# Tuning a nanobody against a plant BAG domain

An aspartate sits on a helix of the BAG domain of Arabidopsis thaliana BAG family molecular chaperone regulator 7, with leucines on one side and basic residues nearby. That mixed surface is our target, and the binder is a 116-residue nanobody. The structures and binding effects described here are computed predictions, not experimental measurements.

Target: DLAIAKTKLKELRASFHNFSYRRLIARDGEERQKFSEKIIVLLLTVDAIEGVDVMVRGAKRSMVDELEAMLDVVDPQP

Starting nanobody: QLQLVESGGGLVQAGGSMRLSCAASGTGSYDAIGWHRQAPGKQRELVAKIYRGYTLYDDSVKGRFTISRDNTKNTVYLQMNSLKVEDTAVYYCAAKIRIGDDVDYWGQGTQVTVSS

Folding the sequences together gives this model.
Amino acid sequence: DLAIAKTKLKELRASFHNFSYRRLIARDGEERQKFSEKIIVLLLTVDAIEGVDVMVRGAKRSMVDELEAMLDVVDPQP
Amino acid sequence: QLQLVESGGGLVQAGGSMRLSCAASGTGSYDAIGWHRQAPGKQRELVAKIYRGYTLYDDSVKGRFTISRDNTKNTVYLQMNSLKVEDTAVYYCAAKIRIGDDVDYWGQGTQVTVSS
Repeated sequence: DLAIAKTKLKELRASFHNFSYRRLIARDGEERQKFSEKIIVLLLTVDAIEGVDVMVRGAKRSMVDELEAMLDVVDPQP
Repeated sequence: QLQLVESGGGLVQAGGSMRLSCAASGTGSYDAIGWHRQAPGKQRELVAKIYRGYTLYDDSVKGRFTISRDNTKNTVYLQMNSLKVEDTAVYYCAAKIRIGDDVDYWGQGTQVTVSS
């Protein structure tokens, strides 16, 4: 579960830092919304992972923080 | 302190519907709110949650349950349709001050019993 989430996050991170893709989503609202939805689905999925292990909790916090930061750039709240 | 009070539970026949309510009162804010449930002898599990208007559902309830929020009443609802005996559990309202953290506030729980 956590490993799958890390793989998906790596993919989103790569897209987020890709110059050509960032230009695409800046000008194309439909593509931006699709990207935002991928971020939020993963964020909510990671948030739902329950774990008492310190390492799991730390990994969860780190991933949620990164996903939230990307979301704030791509789909900022008012 | 934020307080969560559930209502709407009870006895229902399989195939039936039921709507749970969770009234939030007091001081404080929260990023995310949702429903968990705990069946006898099982661990508490997430059923549905809302964050920034987006929803997530457990696979076992997708298509049958709908979470919604009425900000004017500070109330969150869980509409449960096509109920199964397996949905029998105590349902808890739960809120997180910050997404990614453990649940900060739990309601007292409301029993939902689905009979065949």

Numbering runs sequentially along each chain, not by an antibody scheme. The aspartate is target D47, which initially forms salt bridges with binder K49 in the CDR2 loop and K96 in CDR3. Each mutant is built on and compared with the incumbent, the best design so far.

Mutant 1. What is the verdict on D31E/Y51F? Result: neutral, by prediction. In CDR1, the longer E31 still puts a negative charge near target E68. In CDR2, F51 keeps the ring's contacts with target I40, L43 and L44 but lacks the hydroxyl that hydrogen-bonds to E68. The starting design remains the incumbent.

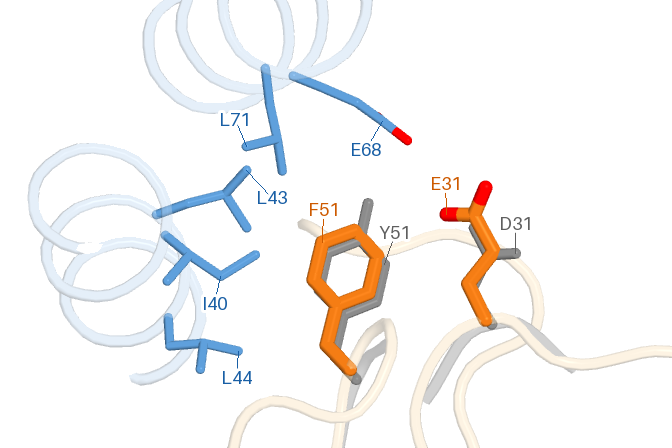
D31E and Y51F beside target I40, L43, L44, E68 and L71, with old side chains gray, new ones orange and target residues blue. Each close-up shows one of several predicted models, with close polar atoms joined by dashes; the text goes by what most predictions agree on, which may be fewer bonds.

Mutant 2. Can D31E/Y54G be regarded as beneficial? Result: yes, predicted binding improves. In CDR2, Y54 rests against target I40 and hydrogen-bonds to D75, whereas glycine only grazes I40 and L44. Binder R52 now forms a salt bridge with D75, while E31 stays near target E68. Removing the ring may give R52 room, though this pair alone cannot assign credit. Both mutations carry forward.

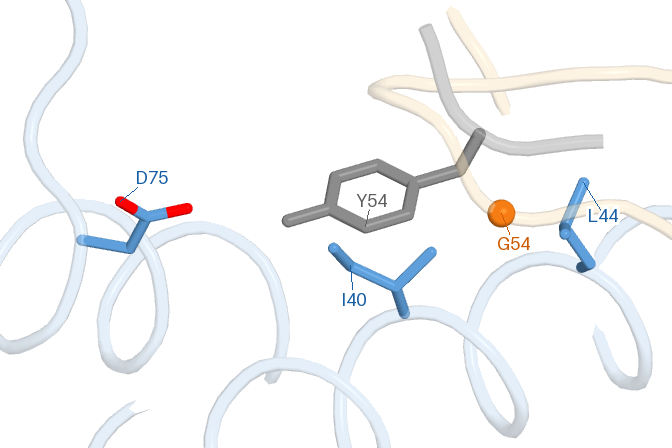
Y54G with target I40, L44 and D75.

Mutant 3. Would you expect I99L to help the binder engage? Result: no, modelled engagement seems unaffected. Either isomer at this CDR3 position lies against target L43 and D47 and keeps a backbone hydrogen bond to R61, so the exact branching appears unimportant. I99 stays.

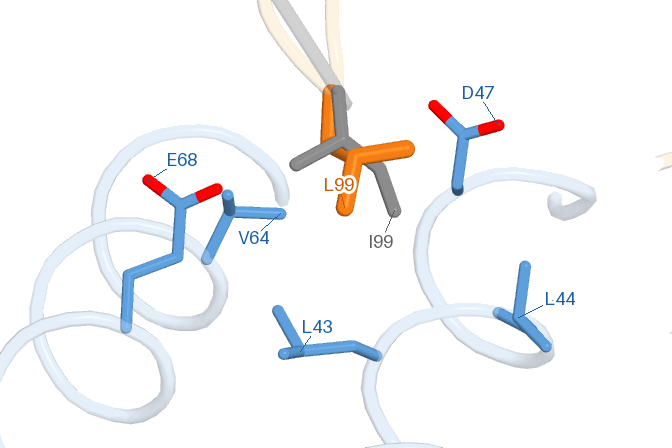
I99L among target L43, L44, D47, V64 and E68.

Mutant 4. What should G28S/E31D do to binding strength, if anything? Result: probably nothing, the prediction says. Neither glycine nor serine at CDR1 position 28 makes lasting contact, and either acid at 31 sits near target E68. Binder R52 loses its salt bridge to target D72 without evident cost. The incumbent stands, and the harmless reversal at 31 hints that Y54G drives mutant 2's gain.

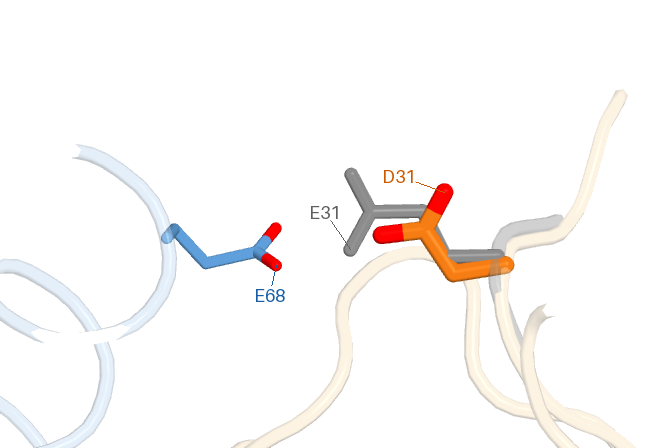
E31D next to target E68.

Mutant 5. Could R52T/L56F cost the binder some grip? Result: yes, the predicted grip loosens greatly. In CDR2, R52 lies along target L71 and Q77, pairs with D72 and D75, and hydrogen-bonds to the D75 backbone. Short, uncharged threonine keeps none of this. Nearby, F56 extends leucine's contact with target L44 to T45 and A48. Losing the arginine is the likelier cause, but neither mutation is tested alone, and both are dropped.

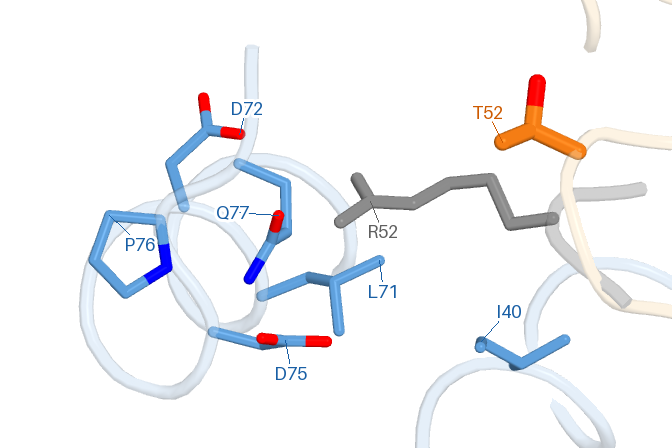
R52T with target I40, L71, D72, D75, P76 and Q77.

Mutant 6. What is the verdict on G54Y/I99L? Result: detrimental in the model. The restored tyrosine leans on target E37 and I40, while binder R52 loses its salt bridge and hydrogen bond to target D75. L99 retains only target D47. Since I99L alone is neutral, suspicion falls on the tyrosine, whose bulk may disturb R52. Neither mutation is kept.

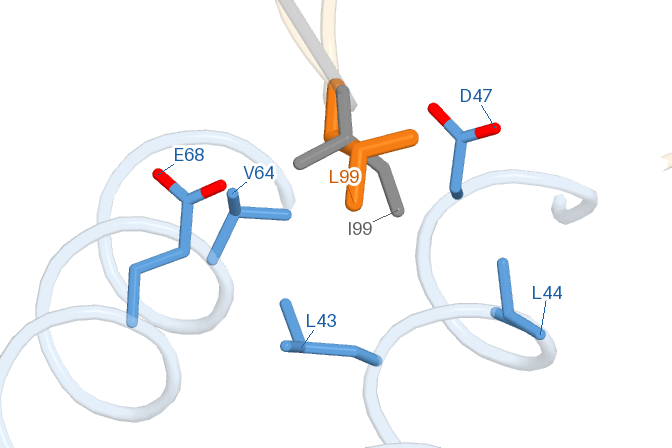
I99L with target L43, L44, D47, V64 and E68.

Mutant 7. Can T55A be counted as beneficial? Result: no, it is predicted to be detrimental. Threonine and alanine both merely brush target L44, so direct contact does not explain the drop. Binder R52 loses its salt bridge to target D75, and binder K49 its contact with target A48, suggesting that threonine helps shape CDR2. T55 stays.

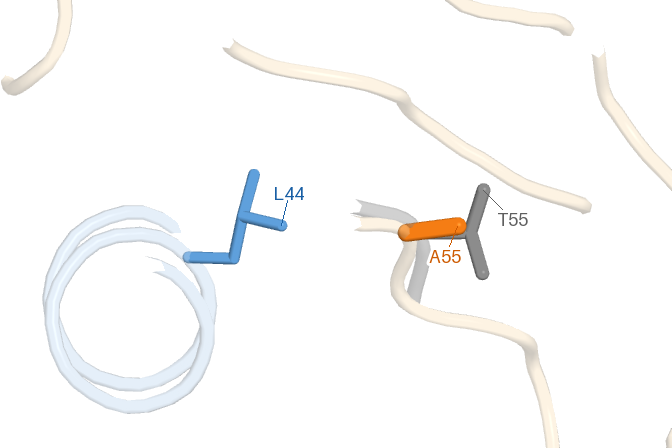
T55A near target L44.

Mutant 8. Would you expect D102Q to help? Result: no, it should slightly hinder modelled engagement. In CDR3, D102 pairs with target R57, whereas neutral glutamine finds no stable partner. The bridge from binder R52 to target D75 also disappears, so the small penalty need not be local. The incumbent keeps D102.

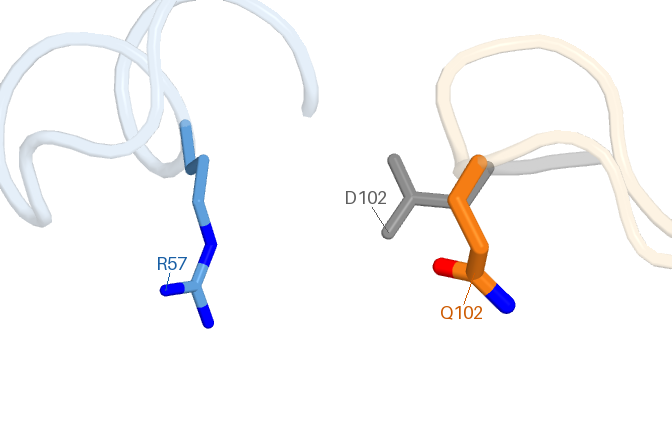
D102Q beside target R57.

Mutant 9. What might R98K do to binding strength? Result: the predicted strength hardly moves. In CDR3, R98 forms a salt bridge with target D65 while lying against the like-charged R61. Lysine stays near R61 but pairs with target E68 instead, and trading one acid for another plausibly evens out. R98 remains.

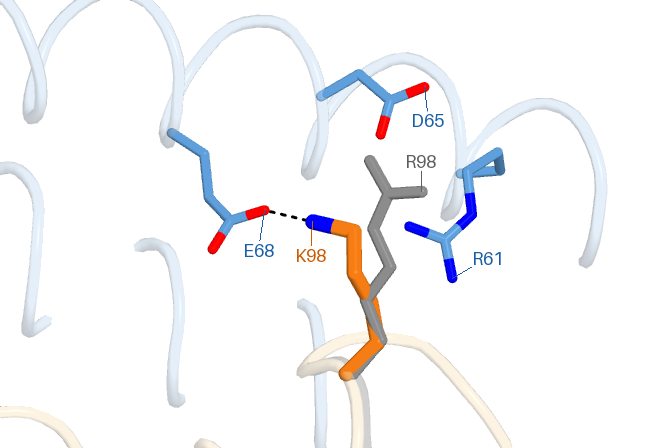
R98K with target R61, D65 and E68.

Mutant 10. Could D101S loosen the binder's hold? Result: no, the computed hold stays about as before. This CDR3 aspartate's salt bridge to target R61 becomes a hydrogen bond from serine, so a polar partner may be enough. The incumbent is unchanged.

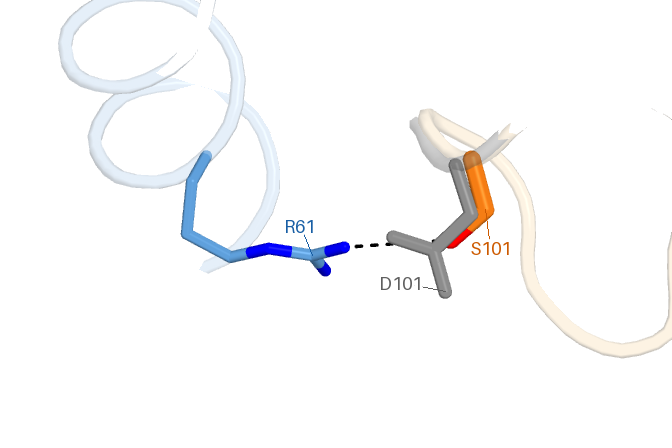
D101S beside target R61.

Mutant 11. What is the verdict on Y51F alone? Result: slightly beneficial, by prediction. Phenylalanine gives up the hydrogen bond to target E68 but adds I40 and L71 to its contacts with L43 and L44. Binder R98 picks up E68. A fully nonpolar ring seems to suit this greasy patch, although mutant 1, which still has Y54, shows no gain, so context may matter. F51 carries forward.

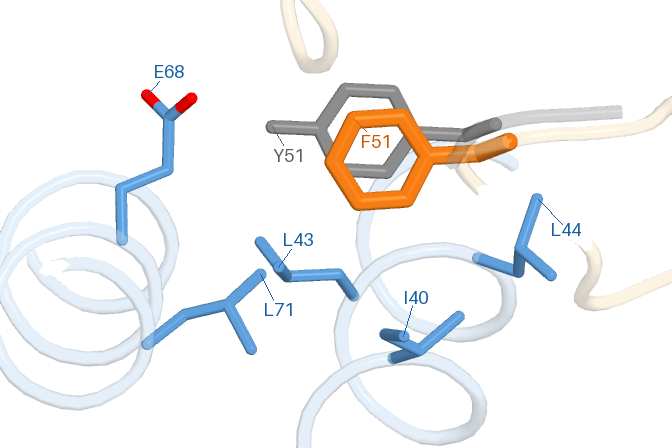
Y51F among target I40, L43, L44, E68 and L71.

Mutant 12. Can A32V be regarded as beneficial? Result: yes, binding is predicted to improve. Alanine at this CDR1 position has no lasting target contact, and valine only just reaches target D47. The contacts do not explain the gain, though the larger side chain might steady the neighboring loops. V32 joins the incumbent.

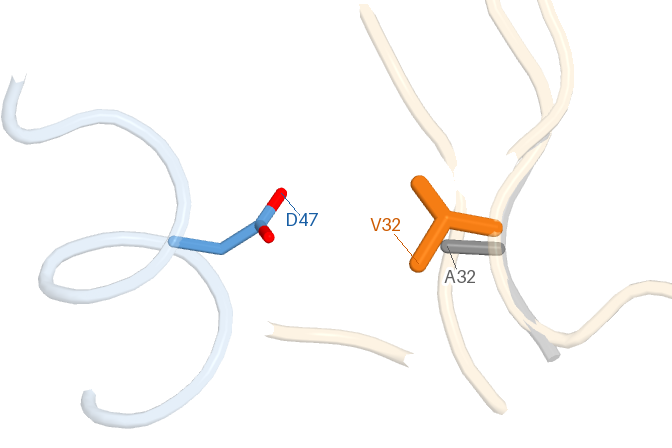
A32V near target D47.

Mutant 13. Would you expect T55S to aid engagement? Result: no, predicted engagement is about the same. Serine skims target L44 as threonine does, and the other contacts hold. Set beside T55A, this suggests that the hydroxyl matters more than the methyl group. T55 is retained.

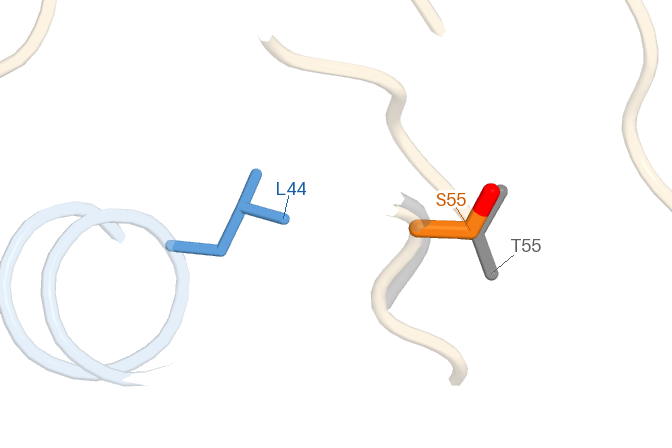
T55S near target L44.

Mutant 14. What would D101E do to binding strength? Result: probably nothing, according to the model. Glutamate preserves the salt bridge to target R61. Binder R98 and D102 lose their bridges to target D65 and R57 respectively, which suggests that neither pairing is essential. D101 stays.

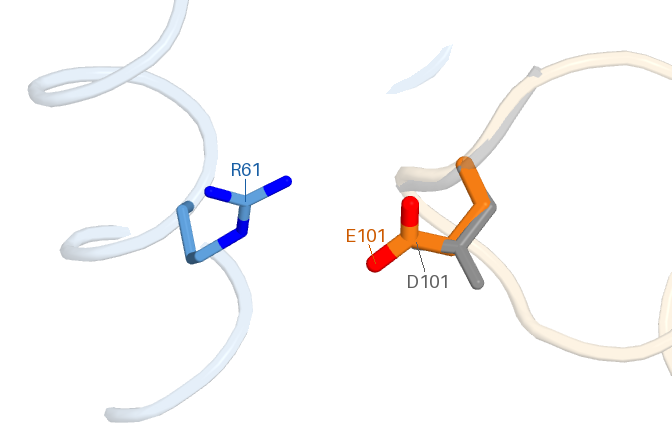
D101E beside target R61.

Mutant 15. Could R98K cost the present incumbent some grip? Result: no, the predicted grip holds steady. Arginine now pairs with target D65 and E68. Lysine keeps only E68 but also escapes the like charge of target R61, and these effects may cancel. R98 is kept.

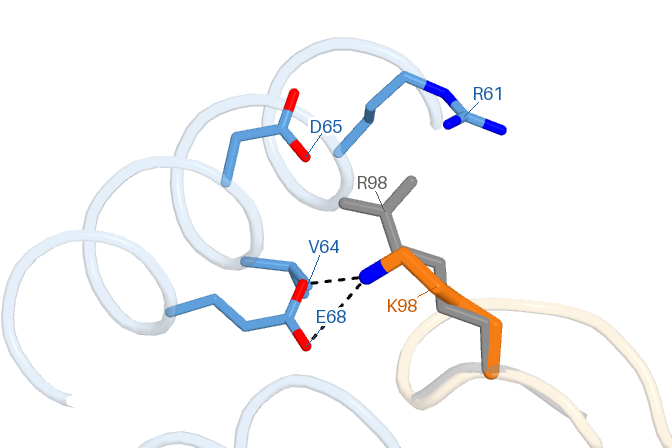
R98K with target R61, V64, D65 and E68.

The best design overall is mutant 12, which carries D31E/A32V/Y51F/Y54G. Its predicted binding is far better than the start's, and its interface is modelled with confidence.

Final nanobody: QLQLVESGGGLVQAGGSMRLSCAASGTGSYEVIGWHRQAPGKQRELVAKIFRGGTLYDDSVKGRFTISRDNTKNTVYLQMNSLKVEDTAVYYCAAKIRIGDDVDYWGQGTQVTVSS

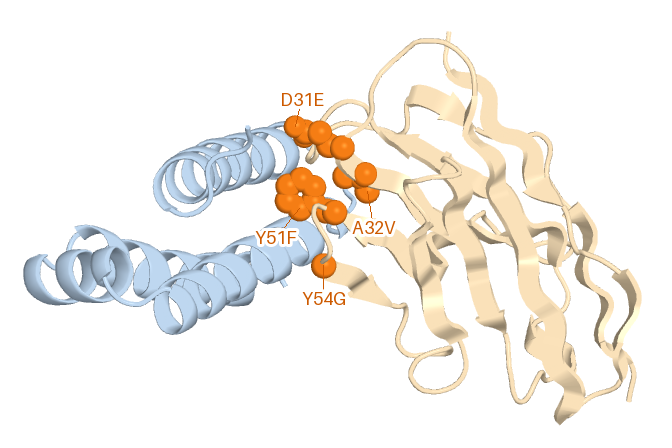
The final complex, with the target pale blue, the binder pale orange and side chains that differ from the start as orange spheres.

So what does this target want? The predictions favor a nonpolar ring at binder position 51 against target I40, L43, L44 and L71, and an arginine at 52 that reaches target D75. In support, they favor glycine at 54, a small hydroxyl-bearing residue at 55 and valine at 32. Binder K49, K96 and the G100 backbone hold target D47 in the final model, though no mutant tests them.

The tested CDR3 positions are more forgiving. The predictions accept arginine or lysine at 98, isoleucine or leucine at 99, and an acid or serine at 101, with a slight preference for aspartate over glutamine at 102. They argue against tyrosine at 54, alanine at 55 and especially R52T/L56F, all of which come without the salt bridge from binder R52 to target D75.